The target is a DUF2004 domain-containing protein from Gemella morbillorum: MTTLWYDSGYEFKVGVLDTFAEFLRNSENYFEKAKEALKCYLKEDDQYIVFHEEELELDISDEICEFVKQMKVELISLWAGENFISVDFMINPEESDQILCVKFNDGLEVESIDWES

The starting binder is an antibody Fv: VH: QVQLVQSGAEVKKPGASVKVSCKASGYTSKYAITQWVRQAPGQGLEWMGEIRNYRNITEYTENFKDRVTMTRDTSTSTVYMELSSLRSEDTAVYYCARTQRDRETKELFAVWGQGTLVTVSS VL: DIQMTQSPSSLSASVGDRVTITCGASENIIFFLNWYQQKPGKAPKLLIYGASSLEDGVPSRFSGSGSGTDFTLTISSLQPEDFATYYCQNKYSYPYTFGQGTKVEIK

Folding the sequences together gives this model.
């Protein structure tokens, strides 16, 4: 699902819309960039994996590459006023509400990853 | 809150081995990752490698891989780093470390052991 | 292996000074960089993770910036307790190499 966020009365700038269009046109490439960053994130901090195995007891891979391959894109948010894009990744949206949110800056590089619920 | 408590200082001769322990108290995780970092006197930090609790997967810096072994004992929540064929340049303080996340706030915390001095002298 | 190069290797500063330390990576590491403070006889202390995120309990005078290959740690107004050695660390790929360190000394 894709959502556009803007304030009432916001006038869209061409540069911001061009950035969003580029992202959406080439979304699979940006999803792969996000997944490469997610592998690094989970190597450094495995608690998202730990939560799903220990708390929810889900039958999921605990090998990082396979875990990330199984992660699903659930939401793309285009933030017009702030000029960034976030992509919500989830391991099992049917049984878990836990999100790894990957944020892209206005140069379309991965800027942060945050665990949200 | 997790604490990492390391074994005491060691004095070894060249050619010997040393095994340093790192015991976690409090939180235990199947996916806990323990890293080992050493620091020779007056020198900087040197990453040696890490061990993942699950399946005992290890990764070592290339120059240690023939001499280092990292293992764990899940029943005691203890990780071990063993360095063999010791040389005088292995004299250093050896640290264990890992990052944890508070389950309620989701904030990251770093946890380091107190360090273990290993002295290698003839 | 990713080489992490800090600059300067040492500096002398006074209480109240603005201090800037840089860290260059030999490859793009995105934002996967940590900053540590270490005082003599103590374990390192995490200050900054993910290039710019402050660890809980770290004073707001510390800030981190940068991405890709060029990173900066800034202390906006140096305090007596900030005289220490600072290290950056690559957290992008194995081995998780450290920079050589920057010693901040009292002038």

The site is largely acidic, combining a helical stretch of the target, from Ala37 to Glu55, with a segment running from Val110 to Trp115. Numbering is sequential along each chain. Binder residues are marked heavy or light, and all others are the target's. Every structure and every effect on binding described here comes from computation, not experiment.

The first round combines light K91Y and light Y96K in CDR-L3. Light Lys91 rests against Glu44, while light Tyr96 only grazes Lys43 and Glu44. The variant's predicted affinity probably sinks below that of the running best. Light Tyr91 still meets Glu44, and light Lys96 and heavy Arg52 form salt bridges to it. However, heavy Glu50 now lies near that same carboxylate and heavy Lys106 leaves Trp115, which may outweigh the gains.

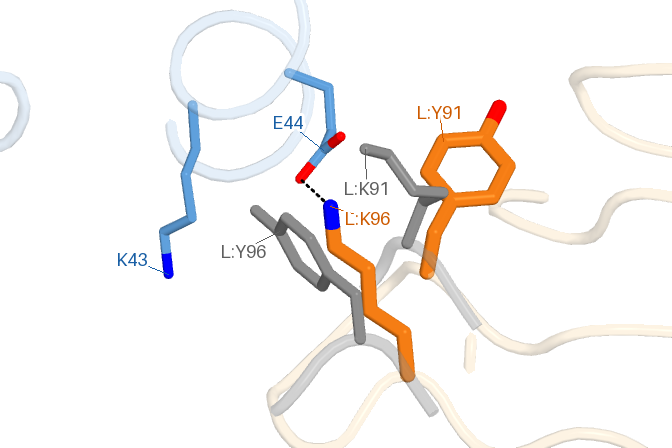
Light K91Y and Y96K with target Lys43 and Glu44, showing old side chains in gray, new ones in orange and target residues in blue. Dashes in these pictures mark polar contacts in a single prediction; the discussion ignores those that don't recur across predictions.

The next round pairs light Y96K, at the fringe of Lys43 and Glu44, with heavy T99S, whose threonine has no stable target contact. In the model, the pair appears to impair binding. Light Lys96 and light Lys91 both form salt bridges to Glu44, while heavy Ser99 stays unengaged. Two setbacks now share light Lys96, suggesting that its ion pair does not repay the lost ring, though neither isolates it.

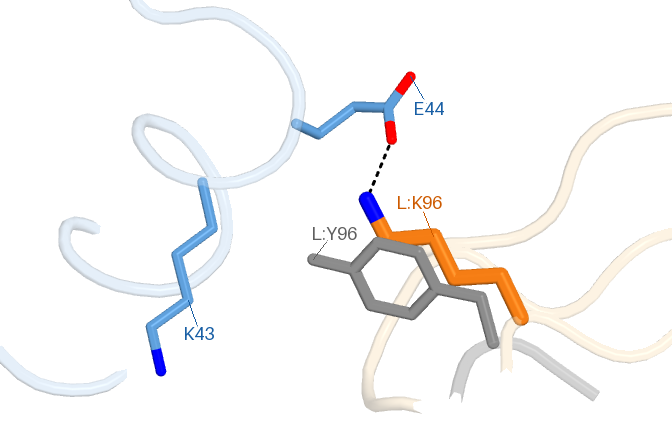
Light Y96K with target Lys43 and Glu44.

Round three joins heavy Y54D, at a tyrosine with no steady partner, to light Y96F, which removes the hydroxyl from the ring skirting Lys43 and Glu44. The change greatly decreases the binder's predicted affinity. The complex cannot be modelled reliably, so contacts offer no explanation.

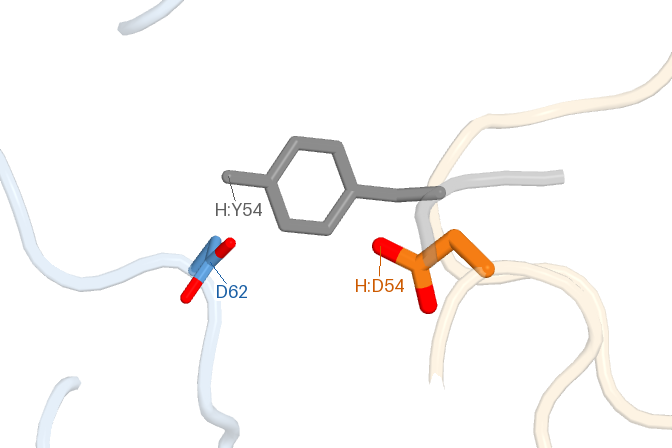
Heavy Y54D with target Asp62.

Heavy R52H replaces a CDR-H2 arginine that just brushes Lys43. The variant's computed affinity probably stays level with the running best, and the arginine stays. Histidine makes the same faint contact. Heavy Arg55 gains bonds to Asp46 and the Asp62 backbone as heavy Arg101 loses its hydrogen bond to Tyr41, perhaps an even trade.

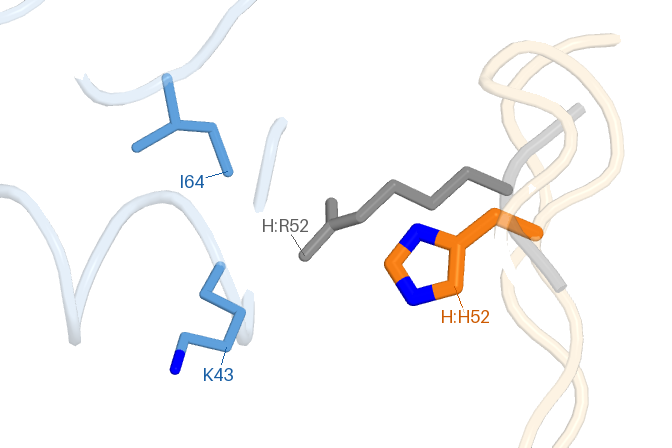
Heavy R52H with target Lys43 and Ile64.

Round five combines heavy S29K and light F31L. The serine holds no lasting contact, whereas the CDR-L1 phenylalanine lies across Val110, Glu111, Ser112 and Ile113. The pair appears to weaken modelled binding. Heavy Lys29 scarcely reaches Gln47, light Leu31 retains only Glu111, and heavy Arg101 again loses its bond to Tyr41. Leucine probably cannot cover this extended surface as a flat ring does, although the substitutions are not separated.

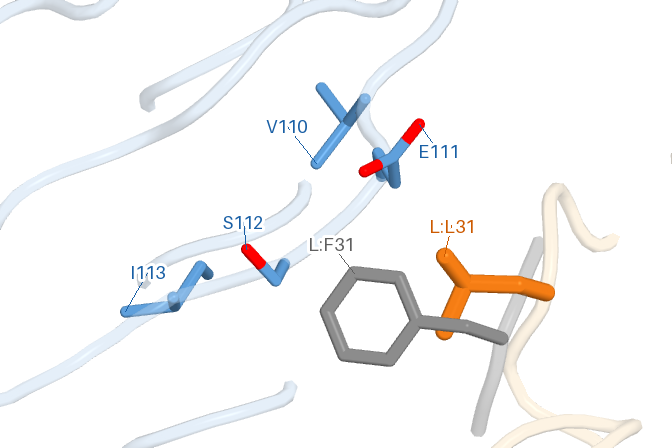
Light F31L with target Val110, Glu111, Ser112 and Ile113.

Heavy R52K and light F32M follow, still on the starting design. The arginine skims Lys43, and the phenylalanine sits against Ala37, Cys40 and Tyr41. The change increases the binder's predicted affinity, and both substitutions enter the running best. Heavy Lys52 hydrogen-bonds to the Lys43 backbone, and light Met32 contacts Cys40, Tyr41 and Glu44. Glu44 also gains a salt bridge from light Lys91 and packing from light Tyr96. Flexible methionine and slimmer lysine may let the loops settle around this helix, but neither can be credited alone.

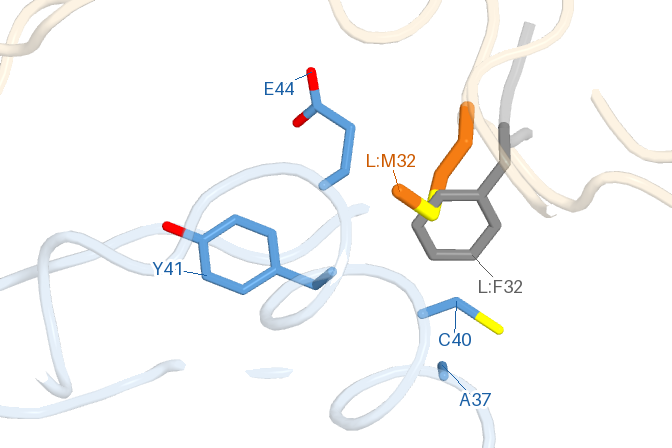
Light F32M with target Ala37, Cys40, Tyr41 and Glu44.

Light F31D exchanges the ring spanning Val110 to Ile113 for aspartate. The variant's expected affinity probably sinks far below that of the running best. Light Asp31 packs only against Ser112 and lies near Asp114. Lost packing and charge repulsion are the likely causes, and a new hydrogen bond from light Ser67 to the Glu111 backbone does not compensate.

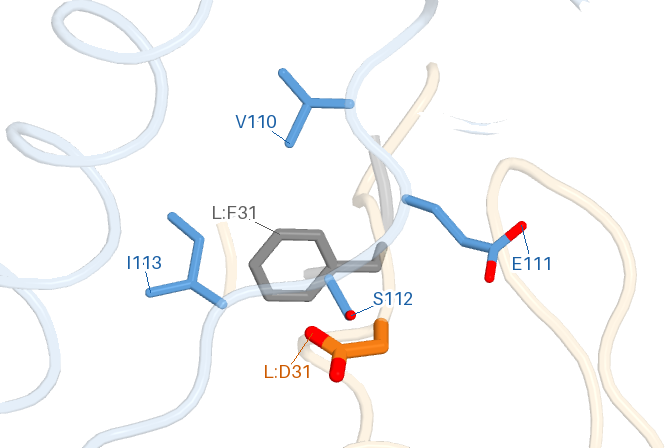
Light F31D with target Val110, Glu111, Ser112 and Ile113.

Round eight brings heavy Y54E and light Y94N. In the running best, heavy Tyr54 now leans on Val50 and hydrogen-bonds to Glu54, while light Tyr94 hardly reaches Lys43. The pair appears to have no real effect on predicted binding and is not kept. Heavy Glu54 retains Val50 but sits near the target's own Glu54, and light Asn94 makes no steady contact. A backbone hydrogen bond to Gln47 passes from heavy Tyr31 to heavy Arg101. Solvent may screen the like charges.

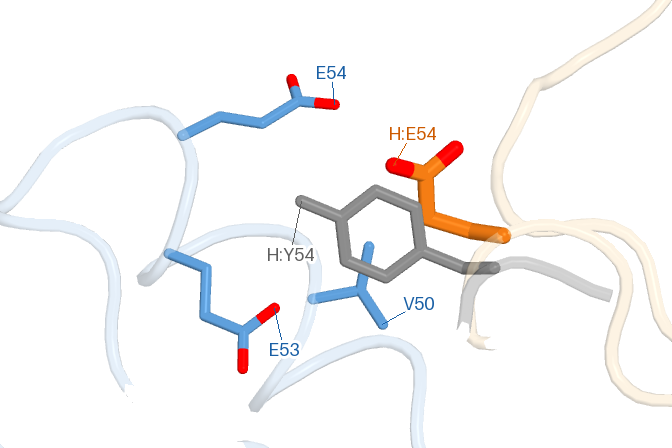
Heavy Y54E with target Val50, Glu53 and Glu54.

Heavy Y31F and heavy Y54S alter two tyrosines that each touch Val50 and hydrogen-bond to Glu54. Heavy Tyr31 also bonds to Gln47 through its backbone. The change does not appreciably alter computed affinity, so the running best stands. Heavy Phe31 lies against Gln47, Val50 and Glu55, and heavy Ser54 still reaches Val50. The hydrogen bonds to Glu54 seem dispensable, perhaps because water serves as well.

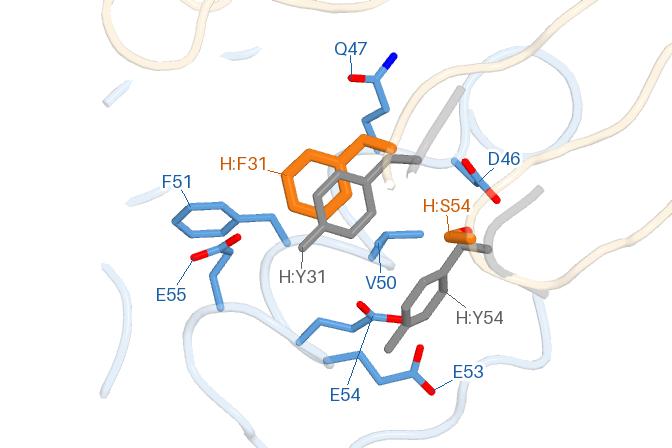
Heavy Y31F and Y54S with target residues including Gln47, Val50, Glu54 and Glu55.

Round ten couples light K91A, at the lysine salt-bridged to Glu44, with light Y94E, at the tyrosine grazing Lys43. The variant's predicted affinity probably falls far below that of the running best. No dependable binding geometry emerges. Removing a positive charge and adding a negative one beside an acidic site is a plausible cause, but no contacts confirm it.

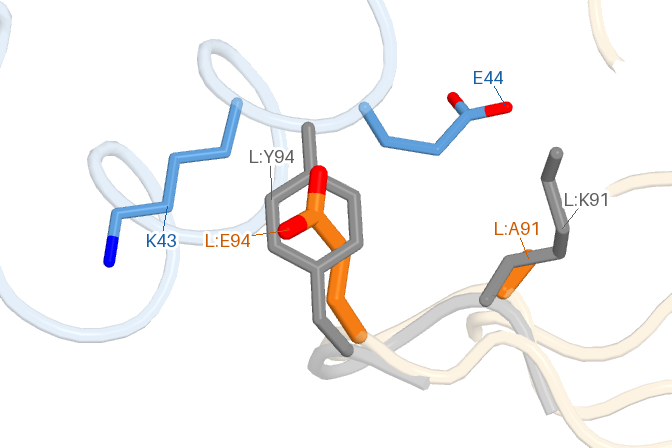
Light K91A and Y94E, laid onto the earlier design's pose, with target Lys43 and Glu44.

Heavy L108S changes a CDR-H3 leucine in marginal contact with Asp45. It appears to leave modelled binding unchanged and is set aside. The serine has no stable partner, heavy Tyr31 shifts a hydrogen bond from Glu54 to Glu55, and heavy Lys52 meets Asp46. The leucine probably contributes little.

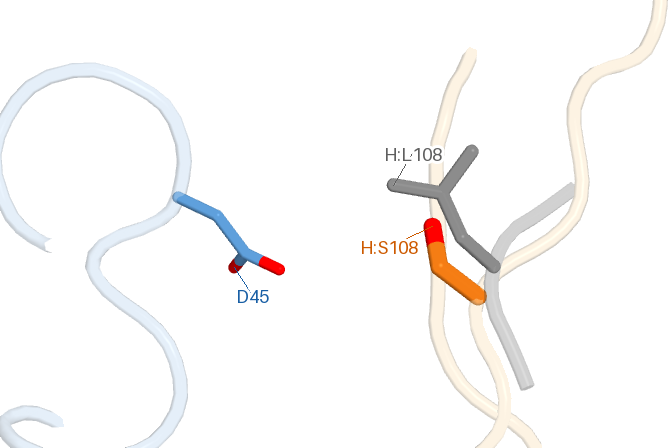
Heavy L108S with target Asp45.

Light K91L alone replaces the lysine that both packs against Glu44 and pairs with its charge. The change sharply decreases the binder's expected affinity. Leucine preserves the packing but cannot form the salt bridge. This points to the positive charge as the important feature, consistent with the earlier tyrosine and alanine variants.

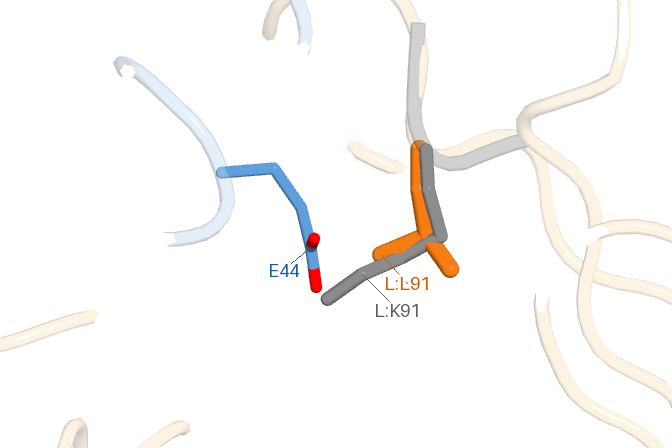
Light K91L with target Glu44.

Light Y92V shortens the neighbouring side chain, which rests on Cys40. The variant's predicted affinity probably rises above that of the running best, which it replaces. Valine touches the same cysteine, so the contacts do not explain the gain. A compact side chain may simply fit more easily.

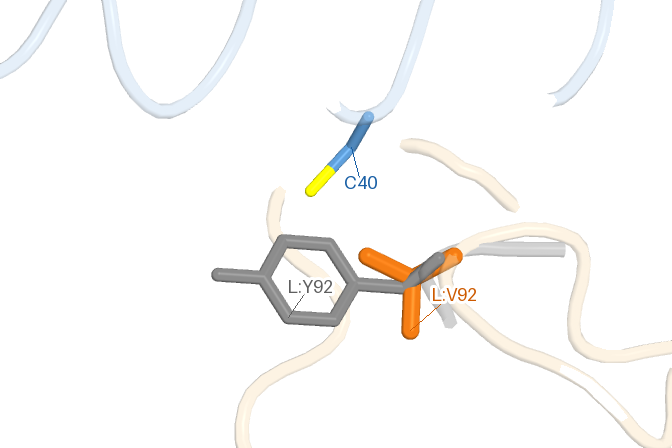
Light Y92V with target Cys40.

Round fourteen combines heavy R55K and heavy R103W. Heavy Arg55 forms salt bridges with Asp46, Glu53 and Asp62, and heavy Arg103 lies against Glu55 as an ion pair. The substitutions appear to improve computed binding, and both are carried forward. Heavy Lys55 keeps Glu53 and Asp62, while heavy Trp103 hydrogen-bonds to Gln47 and nestles against Val50, Phe51, Glu55 and Trp115. Heavy Lys106 gains a hydrogen bond to Gln98, and heavy Arg101 loses its bond to Tyr41. Covering a nonpolar patch with an indole plausibly outweighs two lost salt bridges, though its share is not isolated.

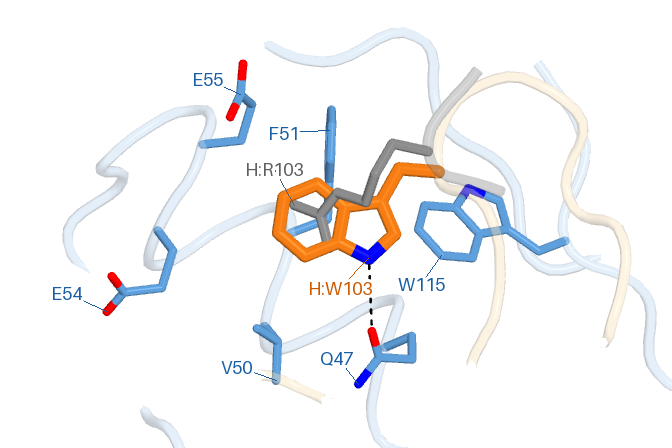
Heavy R103W with target Gln47, Val50, Phe51, Glu55 and Trp115.

Heavy Y31F then returns alone, at the CDR-H1 tyrosine that contacts Val50 and Glu54 and bonds to Gln47 through its backbone. The change does not noticeably alter predicted affinity, and the tyrosine is retained. Phenylalanine reproduces all these contacts, suggesting that the hydroxyl adds little.

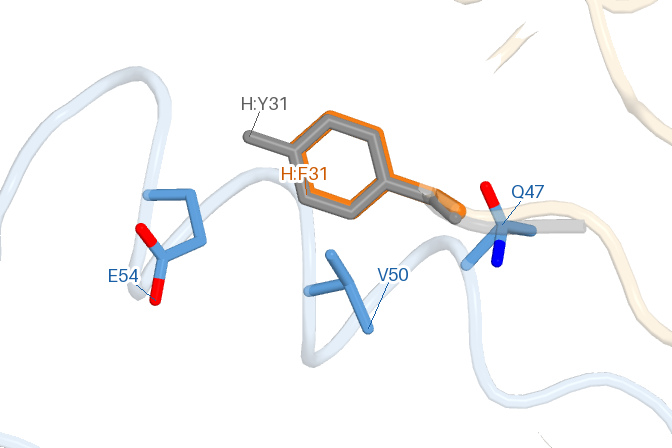
Heavy Y31F with target Gln47, Val50 and Glu54.

The best design overall carries heavy R52K, R55K and R103W with light F32M and Y92V. Its interface is modelled with confidence, and it is predicted to bind far better than the starting design.

Its sequence is: VH: QVQLVQSGAEVKKPGASVKVSCKASGYTSKYAITQWVRQAPGQGLEWMGEIKNYKNITEYTENFKDRVTMTRDTSTSTVYMELSSLRSEDTAVYYCARTQRDWETKELFAVWGQGTLVTVSS VL: DIQMTQSPSSLSASVGDRVTITCGASENIIFMLNWYQQKPGKAPKLLIYGASSLEDGVPSRFSGSGSGTDFTLTISSLQPEDFATYYCQNKVSYPYTFGQGTKVEIK

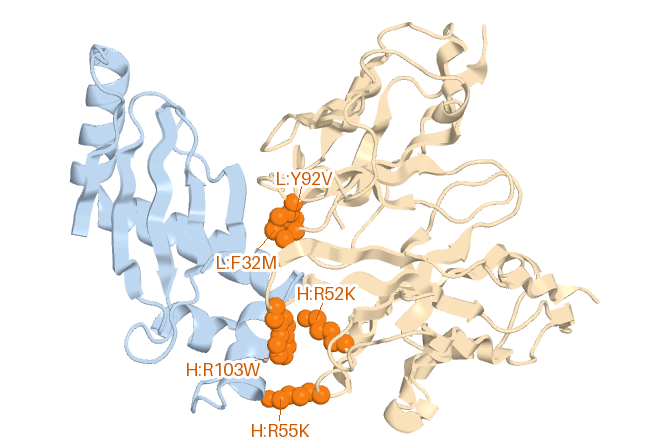
The final complex, with the target pale blue, the binder pale orange and side chains that differ from the start as orange spheres.

The predictions favor a binder that answers this target's carboxylates with well-placed positive charges and covers its nonpolar patches. The clearest preferences are lysine at light 91, paired with Glu44, and an aromatic ring at light 31, across Val110 to Ile113. Compact valine suits light 92 against Cys40. Supported only as pairs are methionine at light 32 with lysine at heavy 52, around Cys40 to Glu44, and tryptophan at heavy 103, against Phe51 and Trp115, with lysine at heavy 55. Heavy 31 accepts tyrosine or phenylalanine, and heavy 108 tolerates serine. The predictions disfavor a neutral residue at light 91, a smaller or acidic one at light 31 and, less certainly, replacing light Tyr96, even when doing so adds a salt bridge.